Reshaping a nanobody against bacterial ribosomal protein bS6

The target was the bacterial small ribosomal subunit protein bS6: MRKYEVLFIANPDIDEDSLNGVIEKISGWIQASGGVVEKVENWGKKRLTYRIQKQRDGQYVLITANMEPSATKELSNNLRFVESIIRSMITLVEE

The starting binder was a nanobody of 113 residues: EVQLVESGGGVVQPGGSLRLSCVASRITVSKSYMAWYRQTPGNQRDWLATIYIRGLLVYADSVKGRFTVSRDNAKNTVYLQMNSLRPEDTALYYCRDLNGGYWGQGTLVTVSS

Co-folded model of the target and the binder:
């Protein structure tokens, strides 16, 4: 188990209930792989990323989870098929 | 300031049951991802169960079928029903708000003869 941050950007017009549905779908995939969701931060529409890359409008959510490293590739692949997600990124958290 | 207050811990015999409560203030439990953890001395806190905003319930394998999480939105309270308790369930039990990362102070459960 390692600690990962799953950052995703959803469509800017997504409603709250639909956004919670996306969060629960991702959390379900994490749990199905034997992982544990530790934190869910809804950053809203404000841009919180600093400025290494082109910013995108949307609803920003950060999920912090413990996962097996081998599970992150499958999660990344699954995220690509979520229609409401514009962009996602999975980052290992240094200890 | 968010506060989470656990209660309902105590001493119980093996095979017994307890119901833990977590009363929240300054957050709304129906709008938060709420979880239960436990900790034995010298060990990290172990995740037990999470109740999601839309009602998804997930459990650690070690407690699946024995523990049930629920909430009462009118009382802003999350519950952990613990059945078929074993000596290895002896621990300090915490609730946690996964959105803010806040912890309660814990309630002690002791399962012994």
């Amino acid at each position: 188990m390692r600690k990962y941050e799953v950052l995703f950007i959803a469509n800017p017009d997504i409603d709250e209930d639909s956004l919670n549905g996306v969060i629960e779908k991702i959390s379900g995939w994490i749990q199905a792989s034997g992982g544990v969701v530790e934190k869910v931060e809804n950053w809203g529409k404000k841009r919180l990323t600093y400025r290494i890359q082109k910013q995108r409008d949307g609803q920003y959510v950060l999920i912090t989870a413990n996962m097996e490293p081998s599970a992150t590739k499958e999660l990344s692949n699954n995220l690509r098929f979520v229609e409401s997600i514009i962009r996602s990124m999975i980052t290992l958290v240094e200890e | 300031e968010v506060q989470l207050v656990e209660s309902g811990g105590g001493v119980v015999q093996p095979g017994g049951s307890l119901r833990l409560s977590c009363v929240a203030s300054r957050i709304t439990v129906s709008k938060s991802y709420m979880a239960w953890y436990r900790q034995t001395p010298g060990n990290q806190r172990d995740w037990l169960a999470t109740i999601y905003i839309r009602g998804l319930l997930v459990y650690a394998d070690s407690v699946k079928g024995r523990f049930t999480v629920s909430r009462d939105n009118a009382k802003n309270t999350v519950y952990l029903q613990m059945n078929s308790l074993r000596p290895e369930d002896t621990a300090l039990y915490y609730c946690r708000d996964l959105n803010g990362g806040y912890w309660g102070q814990g309630t002690l459960v002791t399962v012994s003869s």

The site combined a target helix, from Asp17 to Gln31, with a strand from Val36 to Glu41. Numbering here runs sequentially along each chain and follows no antibody scheme. All structures and binding effects were predicted by a model, and none should be taken as an experimental result.

At the start, the binder's CDR2 loop lay against the helix, with its Arg54 forming a salt bridge to target Asp17. Its CDR3 loop met the strand, where binder Arg96 paired with target Glu38 and binder Leu98 made a main-chain hydrogen bond to target Val40. A script chose the swaps, applying each round's changes to the best design so far.

The first round changed binder tyrosine 52 to valine, and computed binding fell sharply. The tyrosine, in CDR2, had rested against Glu24 and Ser27 of the target helix, and with valine the model could not place the nanobody reliably. A short, branched side chain probably could not cover the surface that the ring had reached.

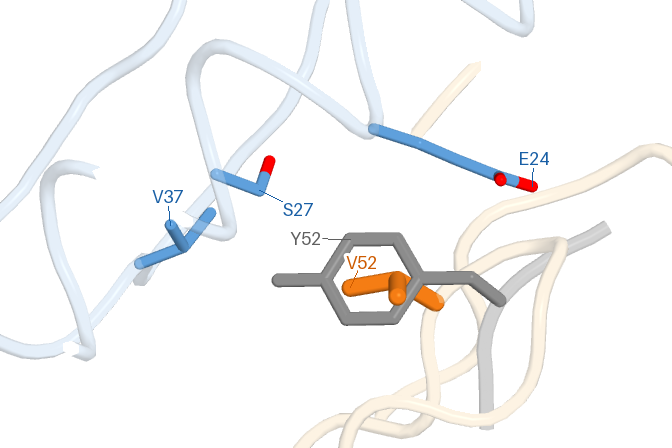
Tyrosine 52 to valine is shown near target Glu24, Ser27 and Val37, with the old side chain gray, the new one orange and target residues blue. The close-ups each come from a single predicted structure, whose polar contacts are dashed; the text goes by what most predictions agree on, which may be fewer bonds.

Next came tyrosine 33 to leucine in the binder's CDR1, which was predicted to strengthen binding. Tyrosine had hydrogen-bonded to target Asn20 and touched Ile23, Glu24 and Val40, while leucine kept only Val40. Elsewhere, hydrogen bonds appeared from binder Tyr52 to target Ser27 and from binder Asn99 to the target's Val40 backbone, though binder Leu98 left target Glu38. The smaller residue may have let neighboring loops settle differently. This became the best design so far.

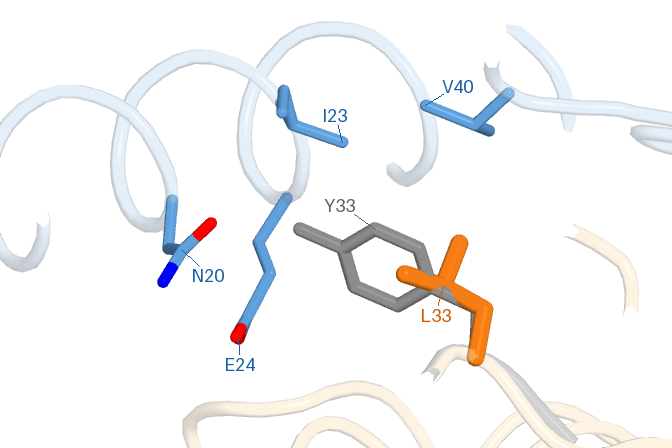
Tyrosine 33 to leucine appears beside target Asn20, Ile23, Glu24 and Val40.

Round three paired tyrosine 52 to phenylalanine with valine 58 to glutamine, and the modelled interface improved. Phenylalanine gave up the hydrogen bond to target Ser27 but kept the ring against the helix. Glutamine stayed against target Gln31, and its longer, polar side chain reached the Ser27 backbone. The backbone of binder Tyr59 also gained a hydrogen bond to target Gln31. Both swaps were carried forward, with their separate contributions unknown.

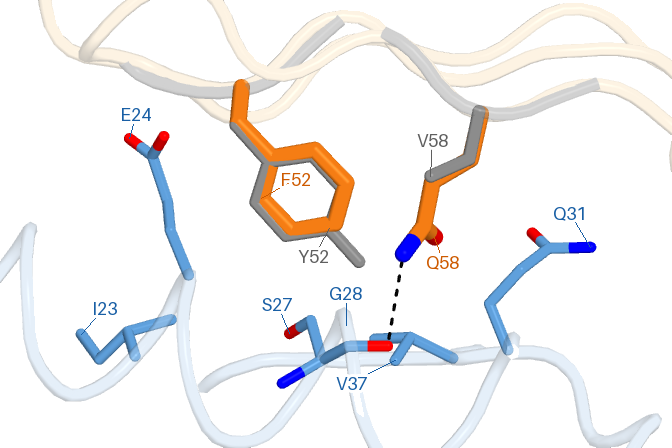
Tyrosine 52 to phenylalanine and valine 58 to glutamine are drawn with target Glu24, Ser27 and Gln31.

Round four changed arginine 54 to tyrosine, glutamine 58 to serine and asparagine 99 to leucine. By the model, this nanobody was far less likely to bind, and it had no dependable bound position. The swaps removed the charge facing target Asp17 and the amides that had bonded to the target backbone at Ser27 and Val40. Any of these losses could have mattered.

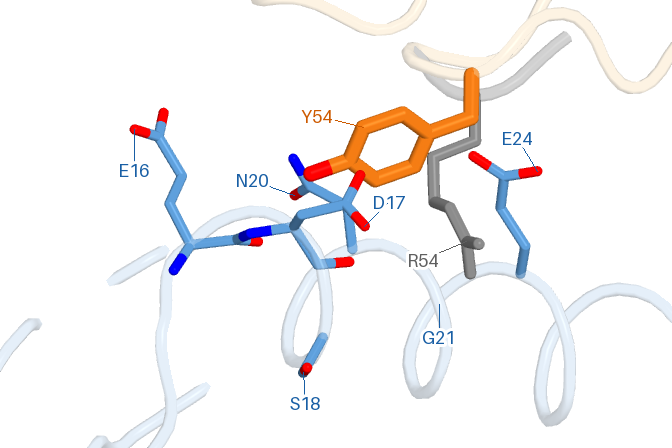
Arginine 54 to tyrosine is overlaid on the earlier design's pose, near target Asp17, Asn20, Gly21 and Glu24.

The fifth round tried leucine 98 to alanine in CDR3, and computed binding went down steeply. The main-chain bond to target Val40 survived, but target Glu38 lost its hydrogen bond from binder Tyr37 and its salt bridge with binder Arg96. Binder Gln58 also released the target's Ser27 backbone. Leucine's nonpolar bulk seemed to hold the surrounding polar contacts in register.

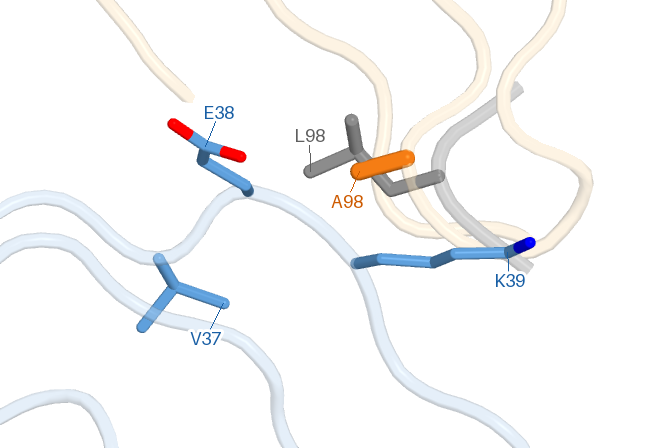
Leucine 98 to alanine is shown beside target Val37, Glu38 and Lys39.

Arginine 96 to tryptophan, also in CDR3, was predicted to weaken binding in round six. Tryptophan still hydrogen-bonded to the backbone of target Glu38, but a neutral ring could not form the salt bridge, and binder Tyr37 lost its bond to that glutamate too. New contacts from binder Leu98 to target Val37 and Glu38 apparently did not compensate.

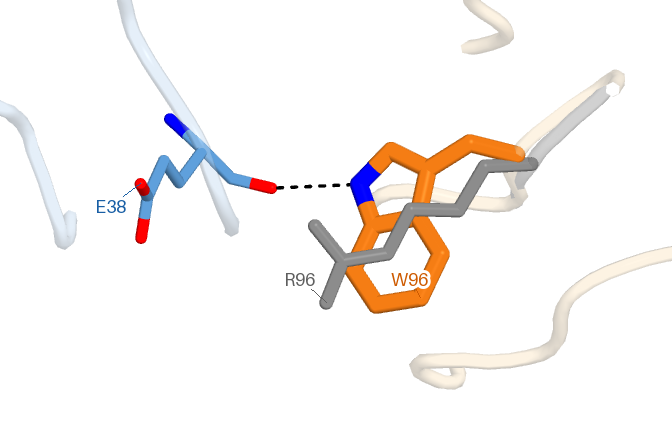
Arginine 96 to tryptophan is drawn with target Glu38.

Round seven combined glycine 55 to tyrosine, leucine 56 to aspartate and leucine 98 to glutamate. The modelled interface deteriorated badly, leaving no trustworthy complex. Binder Gly55 and Leu56 had sat by target Glu24, and binder Leu98 along the strand bearing Glu38. Repulsion between acids was a plausible cause, although replacing a flexible glycine with a large ring might also have strained the loop.

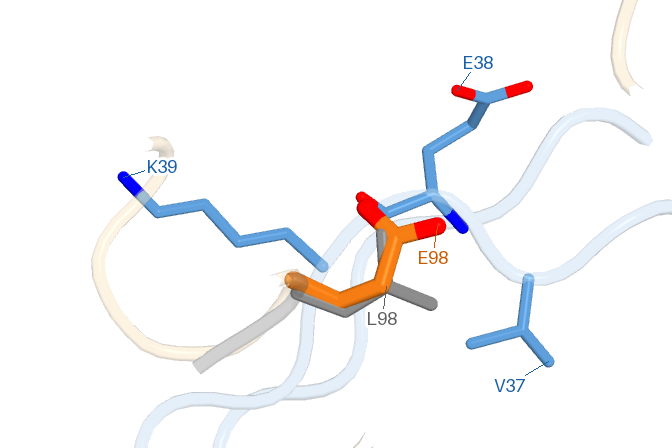
Leucine 98 to glutamate is superimposed on the earlier design's pose, by target Val37, Glu38 and Lys39.

With leucine 56 to asparagine and leucine 98 to isoleucine, the eighth round greatly lowered computed binding. The leucines had met target Glu24 and Val40, respectively, and the variant's placement was too uncertain to read new contacts. Asparagine offers less nonpolar surface, while isoleucine branches closer to the backbone, so either could have disturbed the fit.

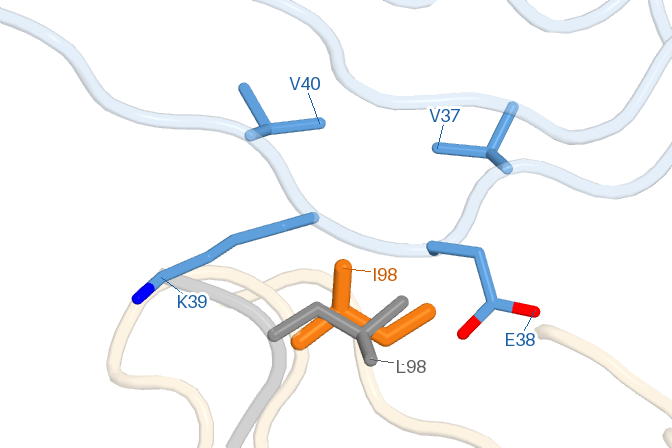
Leucine 98 to isoleucine appears alongside target Val37 through Val40.

Round nine changed only arginine 54 to histidine, which was predicted to weaken binding severely. Arginine had stretched along target Asp17, Asn20, Gly21 and Glu24, pairing its charge with Asp17. Histidine, shorter and mostly neutral, gave no convincing docked arrangement. This isolated swap suggested that the acidic helix favored arginine's reach, its charge or both.

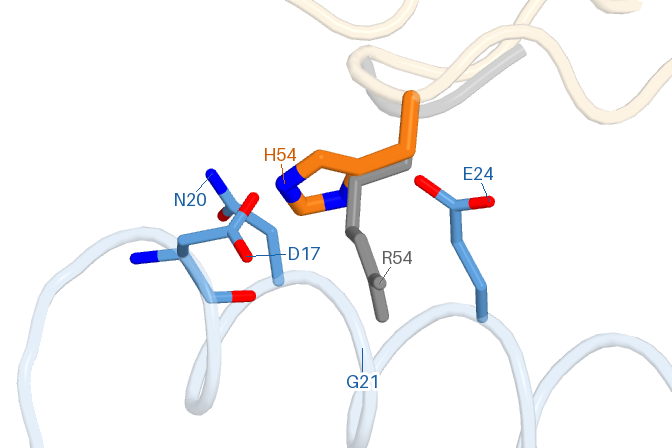
Arginine 54 to histidine is laid over the earlier design's pose, with target Asp17, Asn20, Gly21 and Glu24.

In round ten, leucine 98 to asparagine made the nanobody much less likely to bind, by the model. Asparagine only grazed target Glu38 and Lys39, and the main-chain bond to Val40 disappeared. Binder Tyr37, Gln58 and Tyr59 lost hydrogen bonds as well, despite some new packing by CDR2. Since asparagine is close to leucine in size, nonpolar character probably mattered here along with bulk.

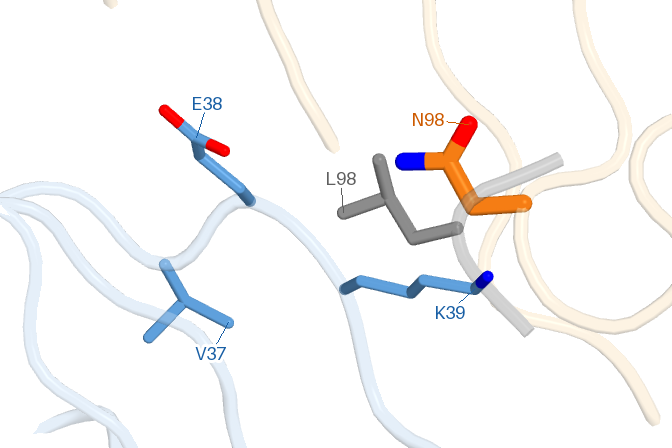
Leucine 98 to asparagine is shown with target Val37, Glu38 and Lys39.

The eleventh round took arginine 96 to lysine and asparagine 99 to aspartate, and computed binding dropped a long way. The original residues had held target Glu38 and the Val40 backbone, whereas the variant could not be positioned with confidence. Lysine kept the charge but lacked arginine's broad hydrogen-bonding group, and aspartate added an acid near an already acidic strand. Either might have been responsible.

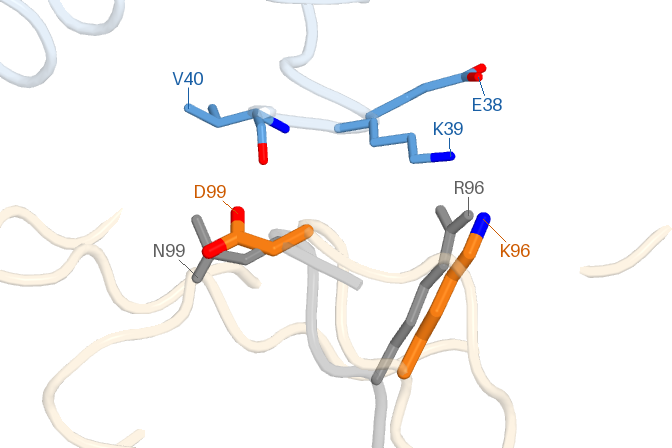
Arginine 96 to lysine and asparagine 99 to aspartate appear near target Glu38, Lys39 and Val40.

Round twelve brought tyrosine 59 to leucine, asparagine 99 to aspartate and glycine 100 to serine. The modelled interface deteriorated markedly. Previously, the binder's Tyr59 backbone had bonded to target Gln31, its Asn99 had bonded to target Val40, and its Gly100 had brushed target Lys39. No reliable structure emerged to explain the loss. Aspartate at 99 was again a suspect, but it had not been tested alone.

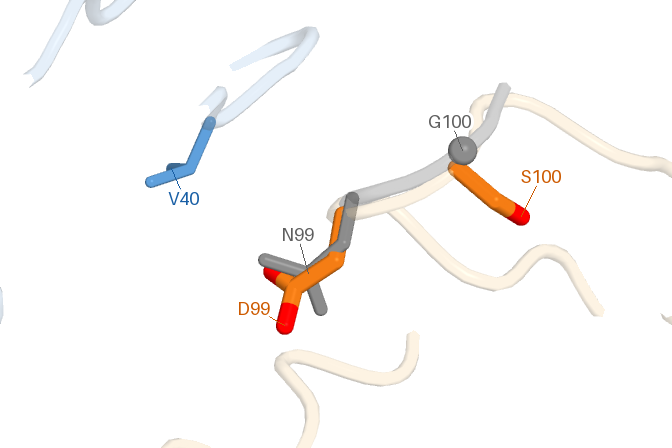
Asparagine 99 to aspartate and glycine 100 to serine are drawn beside target Val40.

Then came arginine 54 to lysine, leucine 56 to tyrosine and glutamine 58 to phenylalanine, together predicted to weaken binding greatly. The old residues had lined the target helix from Asp17 to Gln31, and the model found no secure placement for their replacements. Keeping a positive charge at binder position 54 was not enough in this combination. The design from round three remained the best so far.

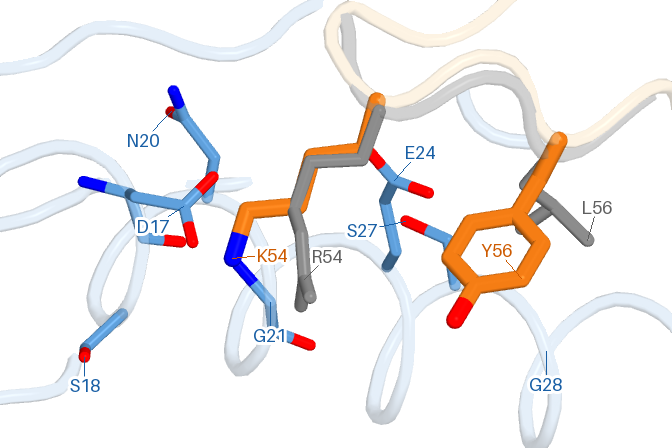
Arginine 54 to lysine and leucine 56 to tyrosine are overlaid on the earlier design's pose, near target Asp17, Glu24 and Ser27.

Round fourteen changed leucine 33 to asparagine, isoleucine 53 to valine and leucine 56 to methionine, and computed binding went up. Asparagine hardly reached target Val40. Valine kept the contact with target Asn20 and gained a backbone hydrogen bond to Glu24, while the longer, flexible methionine held on to target Glu24 and extended to Ser27. Binder Leu98 regained target Glu38 as binder Asn99 lost its bond to target Val40. A closer fit along the helix may explain the gain, though no swap could be credited alone. All three were kept.

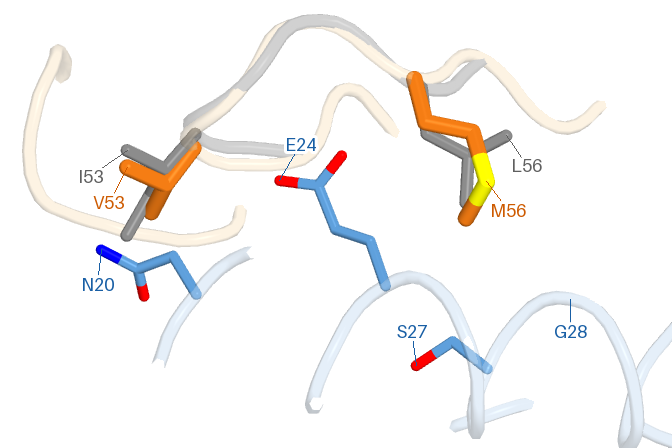
Leucine 56 to methionine and isoleucine 53 to valine are shown with target Asn20, Glu24, Ser27 and Gly28.

On that background, phenylalanine 52 to histidine left the nanobody less likely to bind, by the model. Histidine still touched target Glu24 but no longer Ser27, against which binder Gln58 now rested. Taken with the earlier valine at 52, this suggested that the helix was better covered by a larger, less polar ring.

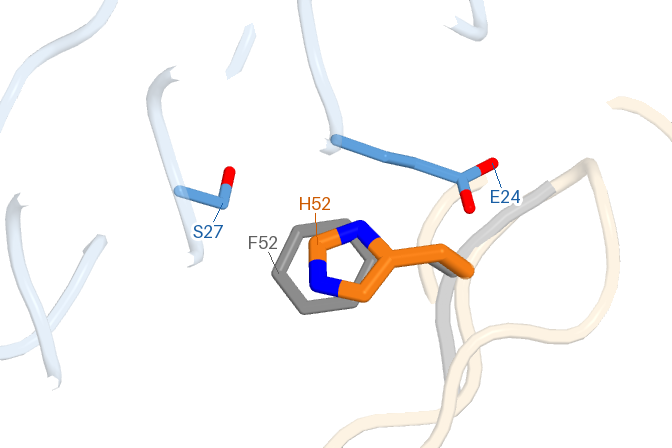
Phenylalanine 52 to histidine appears beside target Glu24 and Ser27.

Round sixteen combined glycine 55 to serine with leucine 98 to tyrosine, and computed binding fell steeply. The glycine had only brushed target Glu24, while the leucine had rested on target Glu38 and bonded to Val40 through the main chain. The variant had no dependable placement. Tyrosine may have crowded the strand, or serine may have restricted the CDR2 turn.

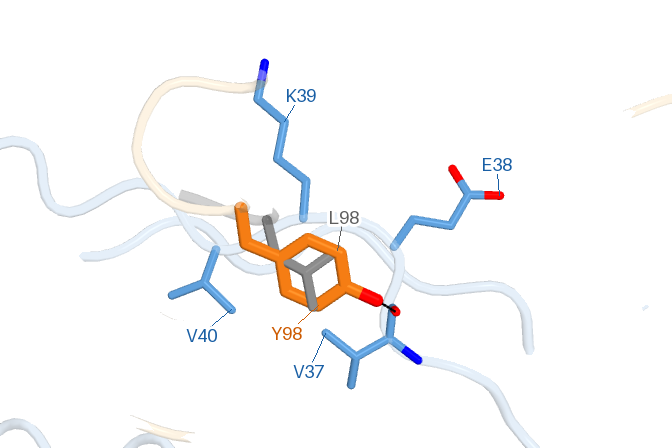
Leucine 98 to tyrosine is drawn alongside target Val37 through Val40.

Round seventeen tried glutamine 58 to phenylalanine with asparagine 99 to threonine, and the modelled interface deteriorated sharply. Phenylalanine lay against target Ser27, Gly28 and Gln31 but could not make glutamine's hydrogen bonds to Gln31 and the Ser27 backbone. Binder position 99 only skimmed the strand before and after. The lost bonds offered a plausible explanation, although an effect of threonine on its loop could not be excluded.

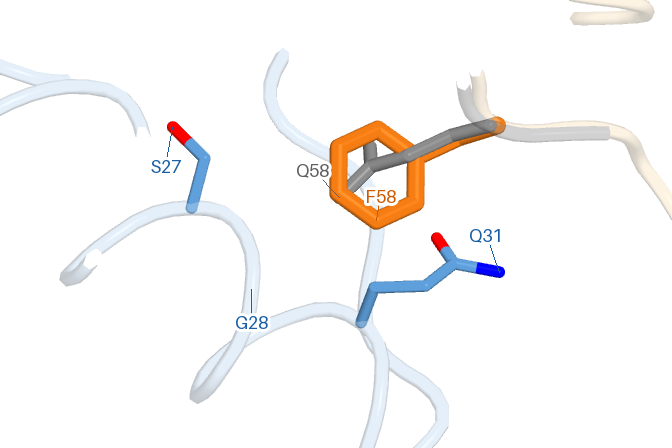
Glutamine 58 to phenylalanine is shown with target Ser27, Gly28 and Gln31.

The best design overall came from round fourteen and was predicted to bind far better than the start. Its sequence was: EVQLVESGGGVVQPGGSLRLSCVASRITVSKSNMAWYRQTPGNQRDWLATIFVRGMLQYADSVKGRFTVSRDNAKNTVYLQMNSLRPEDTALYYCRDLNGGYWGQGTLVTVSS

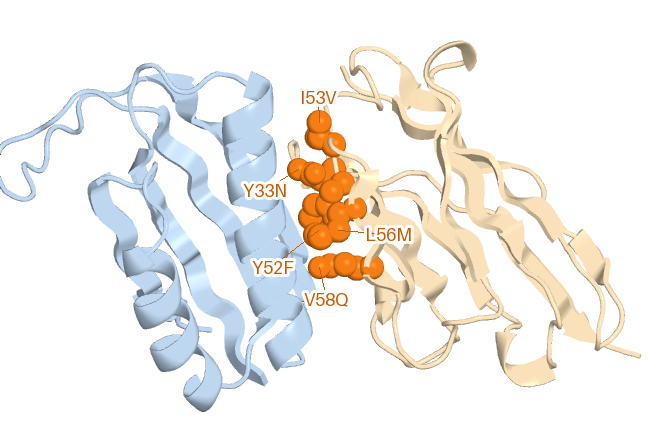
The final complex shows the target in pale blue and the binder in pale orange, with side chains that differ from the start as orange spheres.

Along the target helix, the predictions favored a binder with a phenyl ring at 52, arginine at 54 facing target Asp17, and a hydrogen-bonding glutamine at 58. The binder's nonpolar Val53 and Met56 belonged to the best combination, and its position 33 did not need the original ring. Along the strand, the predictions favored binder Arg96 and Tyr37 around target Glu38, with leucine at 98 pairing its backbone with target Val40. They argued against valine or histidine at binder position 52, removing the charge at 54 or 96, and making 98 small or polar. Less directly, since such swaps always came with others, they also disfavored adding acids opposite this acidic surface.